# Reading an Interface: Binder Swaps Against a Crinkler N-Terminal Domain

The target is a Crinkler effector protein N-terminal domain-containing protein from Agaricomycetidae, and the sequence here may be only one domain of it. The binder is a 63-residue miniprotein. Every structure and every outcome below is computed: these are a prediction model's reasonable guesses, and nothing has been measured.

Target sequence: MSGTLDLNCLVLGHDPSHIFPIEIGESKTVGALKKSIKDEKRPAFDHVPADTLLPWKVSIPVNRNLNENLSKLNFVDEDLLLPVKRLSGVFSDQPEDEHLHIIVRVLPAESQPQLNLNCLVLDDDTSRIFLIEIAERKTVGALRKAIKDEKEHAFQHVDADALLLWKIFLPIN

Starting binder sequence: SPSYAEVVIIYVRPPGAPNTAAAIARERRRVRRRIMREFGIPARFIEDLPLDERAKLRRYFRQ

Computed backbone of the complex, before any changes:
Amino acid sequence: MSGTLDLNCLVLGHDPSHIFPIEIGESKTVGALKKSIKDEKRPAFDHVPADTLLPWKVSIPVNRNLNENLSKLNFVDEDLLLPVKRLSGVFSDQPEDEHLHIIVRVLPAESQPQLNLNCLVLDDDTSRIFLIEIAERKTVGALRKAIKDEKEHAFQHVDADALLLWKIFLPIN
Amino acid sequence: SPSYAEVVIIYVRPPGAPNTAAAIARERRRVRRRIMREFGIPARFIEDLPLDERAKLRRYFRQ
Repeated sequence: MSGTLDLNCLVLGHDPSHIFPIEIGESKTVGALKKSIKDEKRPAFDHVPADTLLPWKVSIPVNRNLNENLSKLNFVDEDLLLPVKRLSGVFSDQPEDEHLHIIVRVLPAESQPQLNLNCLVLDDDTSRIFLIEIAERKTVGALRKAIKDEKEHAFQHVDADALLLWKIFLPIN
Repeated sequence: SPSYAEVVIIYVRPPGAPNTAAAIARERRRVRRRIMREFGIPARFIEDLPLDERAKLRRYFRQ
């Protein structure tokens, strides 16, 4: 009927009994696949952003040798499935039944690139600059929430979306 | 040669500020001018920028 794929997925390091299926349209992107994987792993992945899921294409028979066969794989960055790629470009047709098709690595929080941002409320003295540590992948909305949380007392009655932010480059002598 | 510290300037919109697109755009321009006048340097509204523009140089850190 429609062009859908049935993909057997496993989070790297999980027991093979935790292989889970994802049904997804072949015209969808790898980015959409990551969102479907996150949704399928609810509630365990509620704290895991979909963009921290790193998928690789595999074709490994699901049998008693699975763990051995997995240990032989080398997950290099060049083979990482990029979010914009259409699944029809990854799988030309439905892959083999009873194989593992997708291995997902969850990028650990401590290895995610972080920014340390010097922040200053307009009209405060520069001695009141404060630091916000935030992952590079986060949105401006997440930054506004982090600022509100850091200044909880001062901003207790301020919605995060009421914060307007500018970037400047101050000269240092 | 000169070096720079990157600073995020925060403005808190007053409660009840008008939420029309025109009013917000005017407020953004007014506040930008205040920042530029106070610090003597260009200011860029963050909604127009990714959190890390240097990510173009550091995308290989993502794995």

The site lies in the latter part of the target. Its core is a set of strands rich in greasy residues: L115 to V121, then L163 to P171, with W166 prominent among them. Around this core sit charged residues, including D123, D124, E136, R144 and K167.

The binder lays its first strand, residues 4 to 12, along these target strands, pairing backbone to backbone. Its helix covers W166 and L122, and a second short strand and the loops after it reach K167 and the region around V140. Each candidate below changes the running best, which at first is the starting design.

## V8W + V31H + R44I

Q: Were the binder to carry V8W, V31H and R44I together, how would it fare against the target relative to the running best?

A: Likely on par with it, so the running best stays as it is. V8 sits mid-strand against the target's C119 and L165. W8 keeps the backbone pairing with N118 and L120 but trades L165 for L117, L143 and K167. On the helix, H31 still touches W166 and adds L122, while I44 loses a backbone bond to K167. These gains and losses may roughly cancel.

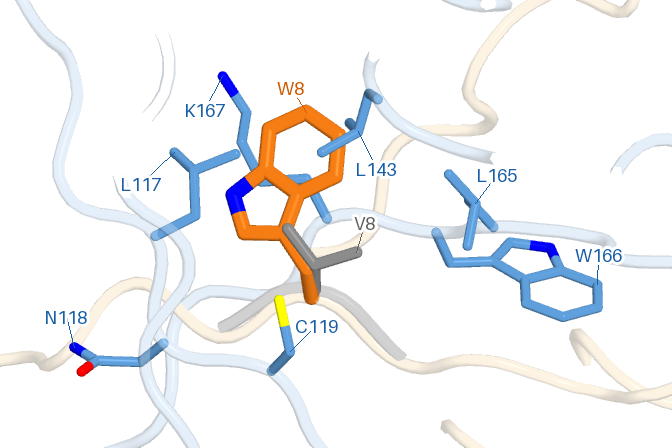
Close-up of V8W, with the old side chain gray, the new one orange and target residues including L117, C119, L143 and K167 blue. Each close-up shows one of several predicted models, with close polar atoms joined by dashes; the text follows the consensus of the predictions, so the two can differ.

## V8D + R13V + L51F

Q: If V8D, R13V and L51F were made, would binding to the target suffer?

A: Yes, the prediction is that binding would suffer, and the running best is unchanged. D8 loses the contacts with C119 and L165, keeping L117 and bonding to the backbone of N118. V13 gives up its backbone bond to A162, F51 reaches L164 and R144, and the whole pose shifts. E6 also loses its salt bridge with K167. A charged side chain probably suits this greasy strand poorly, though the three swaps can't be separated.

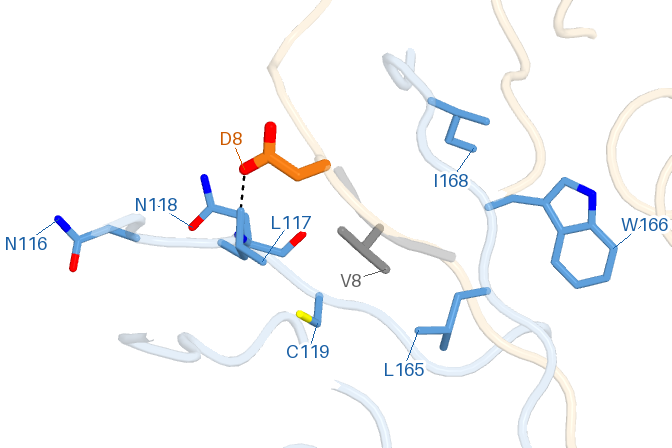
Close-up of V8D near the target's L117, N118, C119 and L165.

## V8Y + I10K + F45M

Q: Categorise V8Y, I10K and F45M, taken together: affinity-enhancing, affinity-reducing, or affinity-neutral.

A: Affinity-reducing, by prediction, so none is carried forward. I10 points into a greasy pocket lined by the target's L120, V121, F130, I147, L163 and L165. K10 keeps the backbone pairing but touches only V121, I147 and F155. Y8 exchanges C119 and L165 for L117 and K167, and M45 leaves L164 and W166 for F169. A plausible reason is the cost of placing lysine's charge among greasy residues, but the swaps came together.

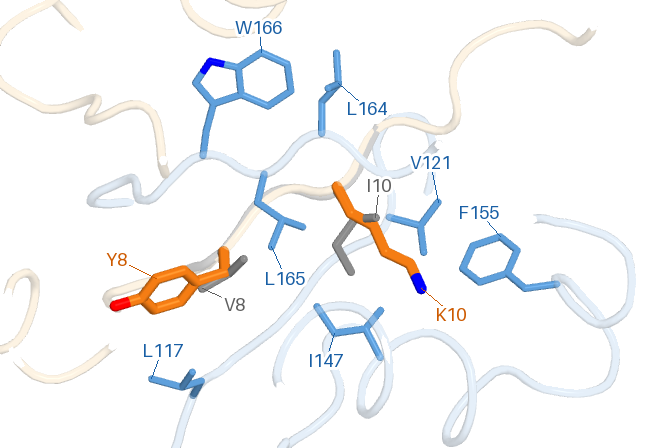
Close-up of I10K and V8Y, with target residues including L117, V121, I147 and F155.

## I9M + R32Y + L51W

Q: Could you possibly give me your verdict on I9M, R32Y and L51W as a set: a help, a hindrance, or neither for binding the target?

A: A help, by prediction, and all three swaps join the running best. M9 keeps every contact I9 had: L120, L122, I168 and the backbone pairing with W166. Y32 sits more loosely by W166 than R32 did. The clearest gain is at position 51, where leucine made only slight contact and W51 now rests against R144 and D161. The larger aromatic surface may contribute, but no candidate isolates it.

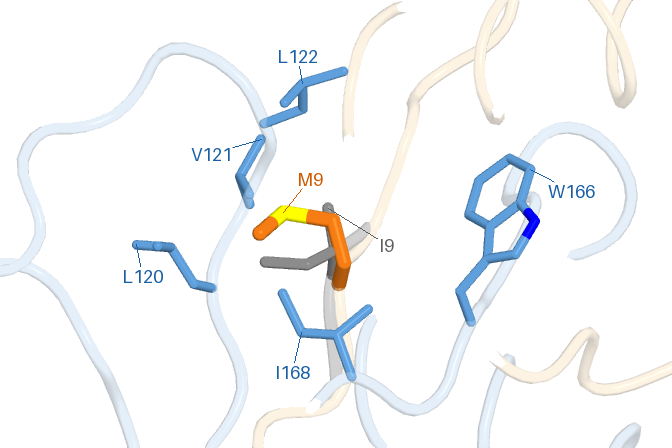
Close-up of I9M beside the target's L120, L122, W166 and I168.

## E38R + E53P

Q: How should the candidate with E38R and E53P be ranked against the running best in binding the target?

A: Above it, the model predicts, so both swaps are carried forward. E38, on the helix, sat near D123, negative facing negative. R38 instead uses its side chain to bond to the backbone of D124. In the loop, E53 had only slight contact with T139, whereas P53's backbone bonds to T139 and G141. Removing the charge clash is a likely reason, though P53 may share in the gain.

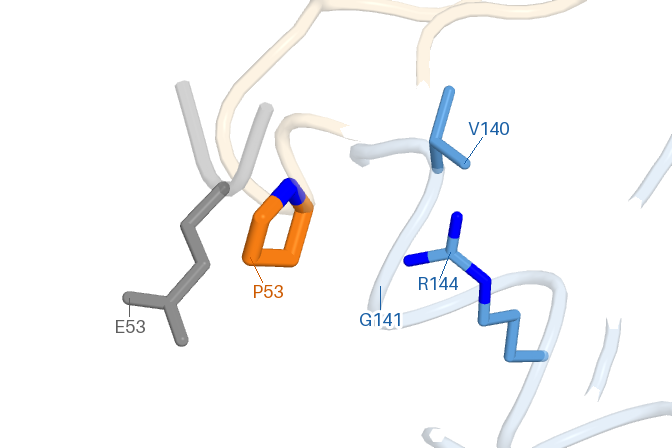
Close-up of E53P near the target's V140, G141 and R144.

## Y32R + A55G + R62Y

Q: Were the binder to carry Y32R, A55G and R62Y, how would it fare against the target relative to the running best?

A: Likely worse, so the running best keeps Y32, A55 and R62. Y32 now lies against W166, and R32 hardly reaches it. G55 loses the backbone bond that A55 made to V140, and Y62 has no lasting contact where R62 had only a slight one. R28 also loses L164 and its side-chain bond to the backbone of L165. The loss of aromatic contact at W166 may matter, but it can't be singled out.

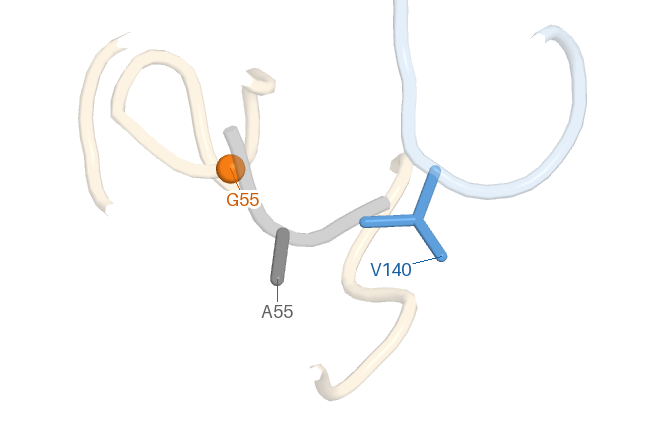
Close-up of A55G beside the target's V140.

## V12P + E47T + K56S

Q: If V12P, E47T and K56S were made, would binding to the target suffer?

A: No, it is predicted to hold about steady, and the running best stays as it was. V12, at the end of the first strand, rests against F155, V158 and L163, and P12 touches them only lightly. T47 keeps its backbone pairing with K167 but, having no charge, loses E47's salt bridge. K56 and S56 both sit at the margin. New contacts elsewhere, such as M9 with W166 and R58 with E136, may offset the losses.

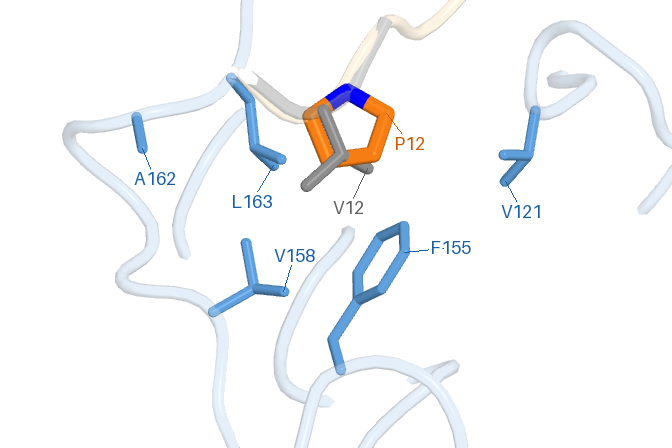
Close-up of V12P near the target's F155, V158 and L163.

## I46V + R54E

Q: Categorise I46V with R54E: affinity-enhancing, affinity-reducing, or affinity-neutral.

A: Affinity-reducing, by prediction, and neither swap is kept. I46, on the second strand, touches W166 and I168. V46 keeps W166, loses I168, and gains V140, L165 and a backbone bond to L165. E54 drops R54's slight contact with T139. On its face position 46 gains, so the local contacts don't explain the result. Losses elsewhere, at R28 and between W51 and R144, may be part of it.

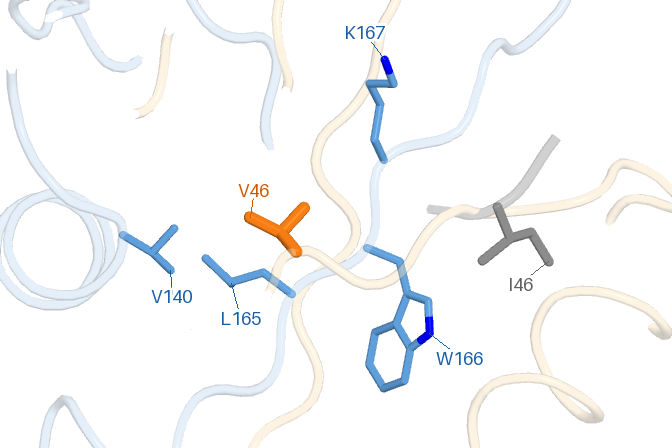
Close-up of I46V, with the old binder laid onto the new pose, near the target's V140, L165, W166 and K167.

## M9E + Y11V + E27Y

Q: Could you possibly give me your verdict on M9E, Y11V and E27Y together: a help, a hindrance, or neither for binding the target?

A: A hindrance, by prediction, so the running best is unchanged. E9 loses L120, though its side chain bonds to the backbone of L122. V11 keeps W166 and its backbone pairing but trades L164 for L122. On the helix, Y27 gains a contact with L164. The likeliest cost is a negative charge at position 9, where M9 had greasy neighbors, but Y11V may also contribute.

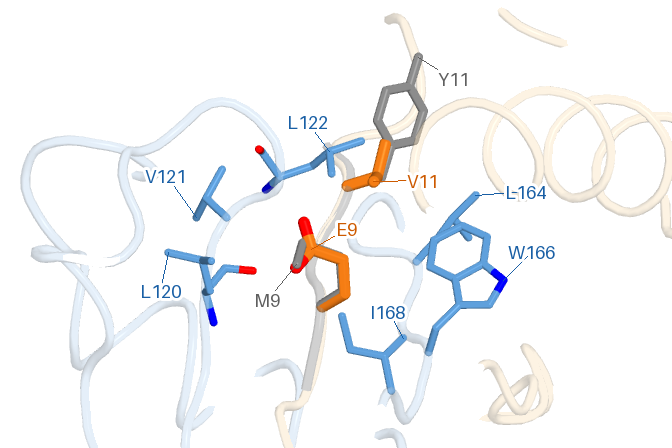
Close-up of M9E and Y11V around the target's L120, L122, L164 and W166.

## V12P + F45Y

Q: How should the candidate with V12P and F45Y be ranked against the running best in binding the target?

A: Level with it, the model predicts, and neither swap is carried forward. P12 keeps F155 and V158 but loses L163. Y45 repeats what F45 does, pairing by backbone with F169 and resting against it. Both are aromatic, which may be why that exchange costs little.

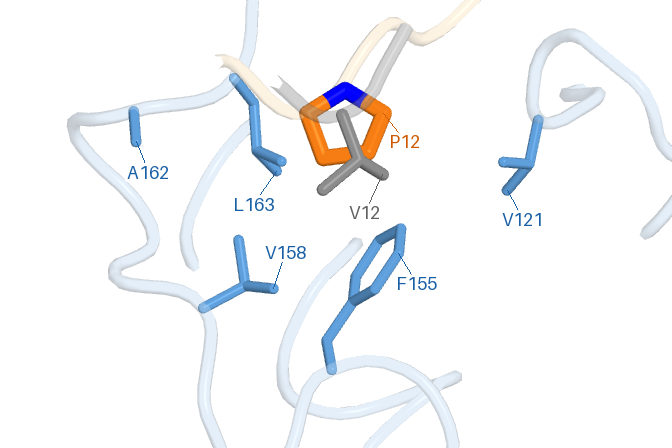
Close-up of V12P near the target's F155, V158, A162 and L163.

## I35V + Q63M

Q: Were the binder to carry I35V and Q63M, how would it fare against the target relative to the running best?

A: Likely on par, so I35 and Q63 remain. I35 sits on the helix against W166 and I168, and the smaller V35 only grazes L122 and I168. At the chain's end, M63 loses Q63's hydrogen bond to E136 but still touches that residue and adds P113. Neighbors such as V31 and Y11 pick up L122, which may compensate.

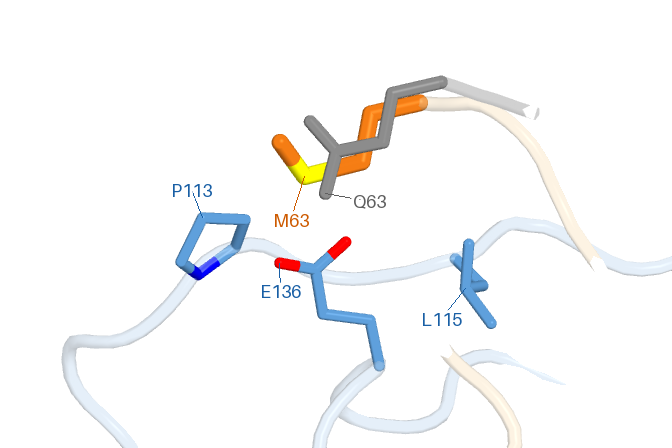
Close-up of Q63M beside the target's P113, L115 and E136.

## A5L + E47T + P50S

Q: If A5L, E47T and P50S were made, would binding to the target suffer?

A: No, the prediction is that it would hold about steady, with the running best unchanged. L5 keeps A5's backbone pairing with L170 and its contact with I172, and adds N118. T47 again loses the salt bridge to K167 while keeping the backbone bond. S50 gives up V140 but holds its backbone bond to R144. The preserved backbone bonds may explain the tolerance.

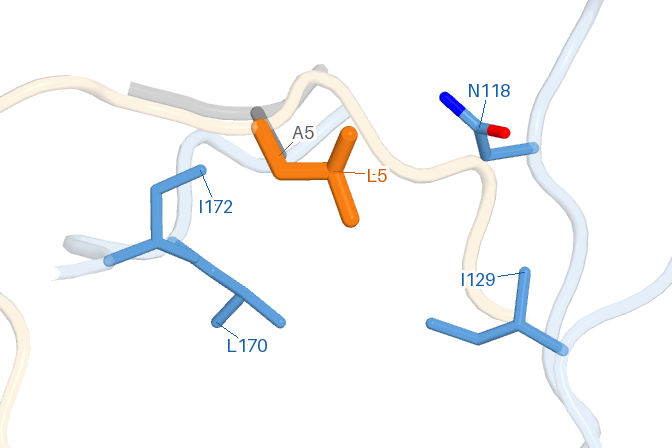
Close-up of A5L, with the old binder laid onto the new pose, near the target's N118, L170 and I172.

## E6I + V8F

Q: Categorise E6I with V8F: affinity-enhancing, affinity-reducing, or affinity-neutral.

A: Affinity-reducing, by prediction, so E6 and V8 stay. E6 forms a salt bridge with K167 and a backbone bond to N118. I6 still touches K167 and F169 but loses both bonds. F8 swaps L165 for K167 while keeping L117, C119 and the strand pairing. The lost charge pair is a reasonable suspect, though V8F can't be excluded.

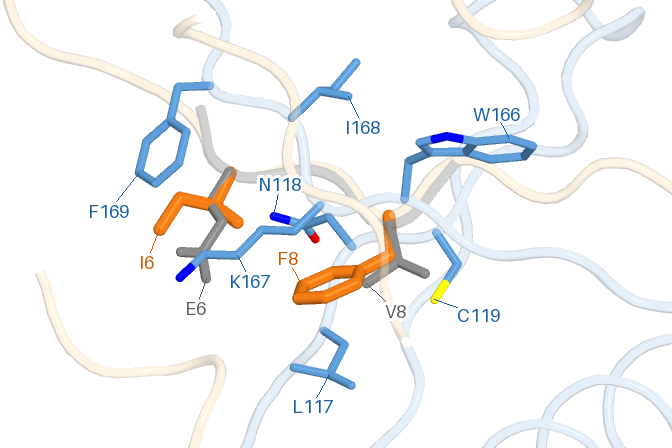
Close-up of V8F and E6I, with target residues including N118, C119, K167 and F169.

## Y4W + V8F

Q: Could you possibly give me your verdict on Y4W with V8F: a help, a hindrance, or neither for binding the target?

A: A hindrance, by prediction, and the running best is unchanged. W4 keeps Y4's contacts with L170 and P171 and adds F169. F8 again exchanges L165 for K167. E6 no longer rests against K167, and R28 loses its bond to the backbone of L165. The larger ring at position 8 may disturb its surroundings, but W4 could play a part too.

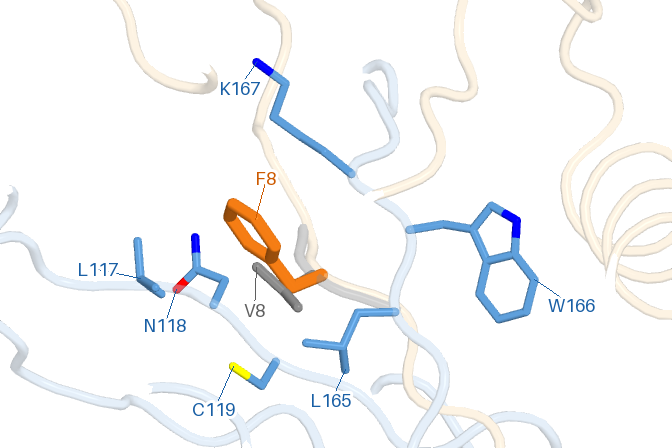
Close-up of V8F near the target's L117, C119, L165 and K167.

## Y4L + M9W + V31I

Q: How should the candidate with Y4L, M9W and V31I be ranked against the running best in binding the target?

A: Below it, the model predicts, so all three swaps are dropped. L4 trades L170 for F169 and is no longer aromatic. W9 keeps all of M9's contacts and adds W166, while I31 touches W166 just as V31 did. The contacts hardly shrink, so they don't explain the drop.

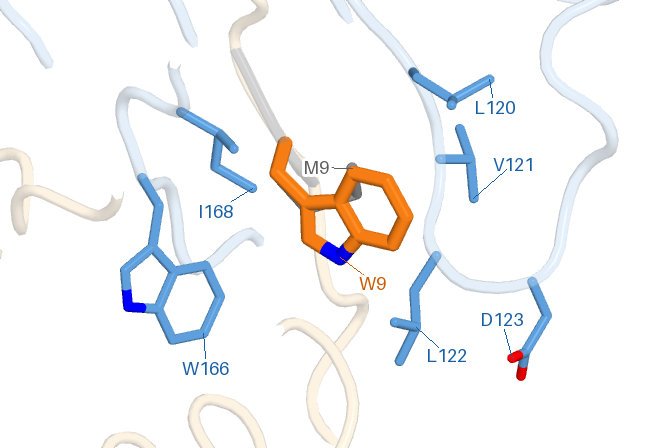
Close-up of M9W around the target's L120, L122, W166 and I168.

## A5L + F45M

Q: Were the binder to carry A5L and F45M, how would it fare against the target relative to the running best?

A: Likely on par, and the running best stays put. L5 loses I172 this time but keeps its backbone pairing with L170. M45 holds both of F45's links to F169. V7 gains I168. With the backbone bonds intact, little of substance seems to change.

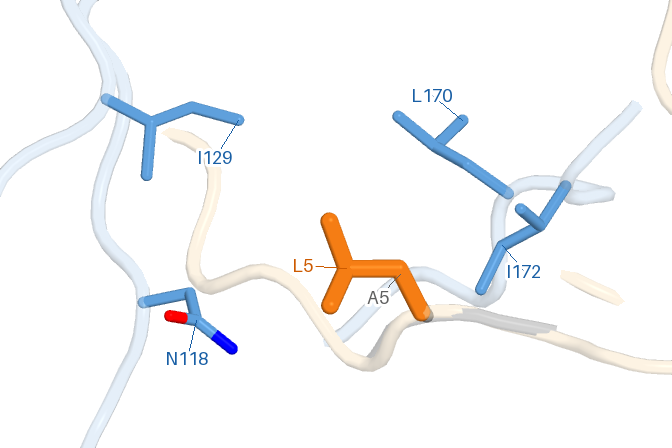
Close-up of A5L near the target's N118, L170 and I172.

## S3R + A5L + I24V

Q: If S3R, A5L and I24V were made, would binding to the target suffer?

A: No, it is predicted to hold about steady, and none of the swaps is adopted. R3 keeps S3's backbone pairing with I172 and also rests against that residue. L5 loses its own contact with I172, and the smaller V24 touches L164 only lightly. The gain at position 3 may balance the small losses.

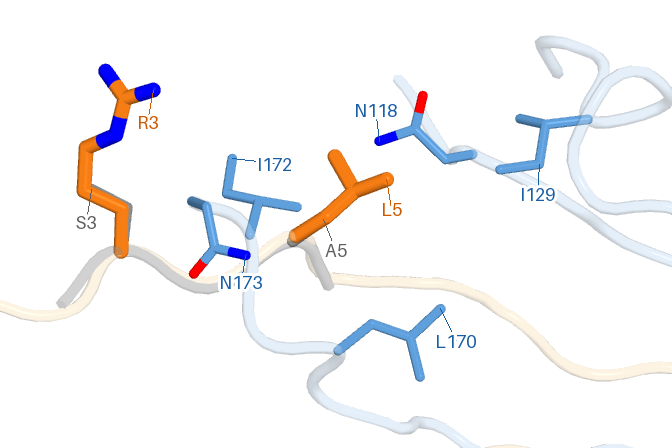
Close-up of A5L and S3R near the target's L170, I172 and N173.

## The overall best design

The overall best is the starting design plus I9M, R32Y, L51W, E38R and E53P. It is predicted to bind far better than the start, and its interface is modelled with confidence.

Final binder sequence: SPSYAEVVMIYVRPPGAPNTAAAIARERRRVYRRIMRRFGIPARFIEDLPWDPRAKLRRYFRQ

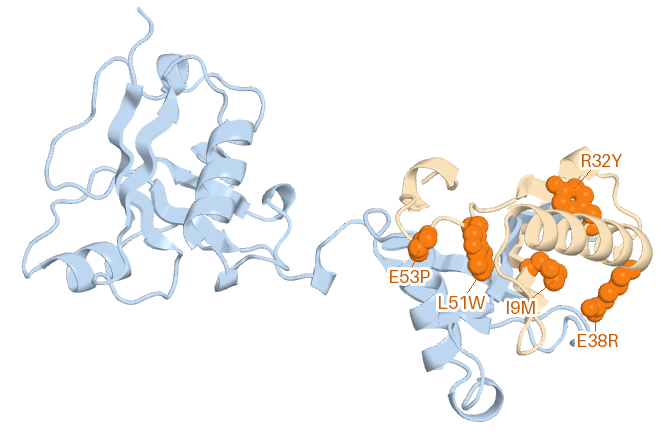
The whole final complex, target pale blue and binder pale orange, with the side chains that differ from the start shown as orange spheres.

## What this target wants from a binder

The predictions favor a first strand that pairs closely with the target's strands and is greasy where it meets them. Position 10 calls for a greasy side chain such as isoleucine, and lysine there appears only in a weaker candidate. Position 9 does well with methionine. Glutamate and tryptophan there both come with losses, though always in company. At position 8, valine is the safest choice: aspartate, tyrosine and phenylalanine appear only in weaker candidates, while tryptophan holds level in its one combination.

Charge should answer charge. E6 pairs with K167, R34 with D123, and R38 replaces a glutamate that faced D123. That salt bridges matter equally everywhere is not supported, since E47T drops one and holds level twice.

Around W166, the helix offers V31, Y32 and I35. Tyrosine at 32 is favored over arginine, with the doubt that other swaps always came along. In the loops, W51 and P53 belong to improved combinations, reaching R144, T139 and G141.

Positions 5, 12 and 45 look forgiving: A5L, V12P and F45Y appear only in level candidates, and F45M holds level once I10K and V8Y are absent. What to avoid, on these predictions, is charge buried among greasy strands, like charges facing each other, and the assumption that a bigger side chain or an extra contact must bring stronger binding.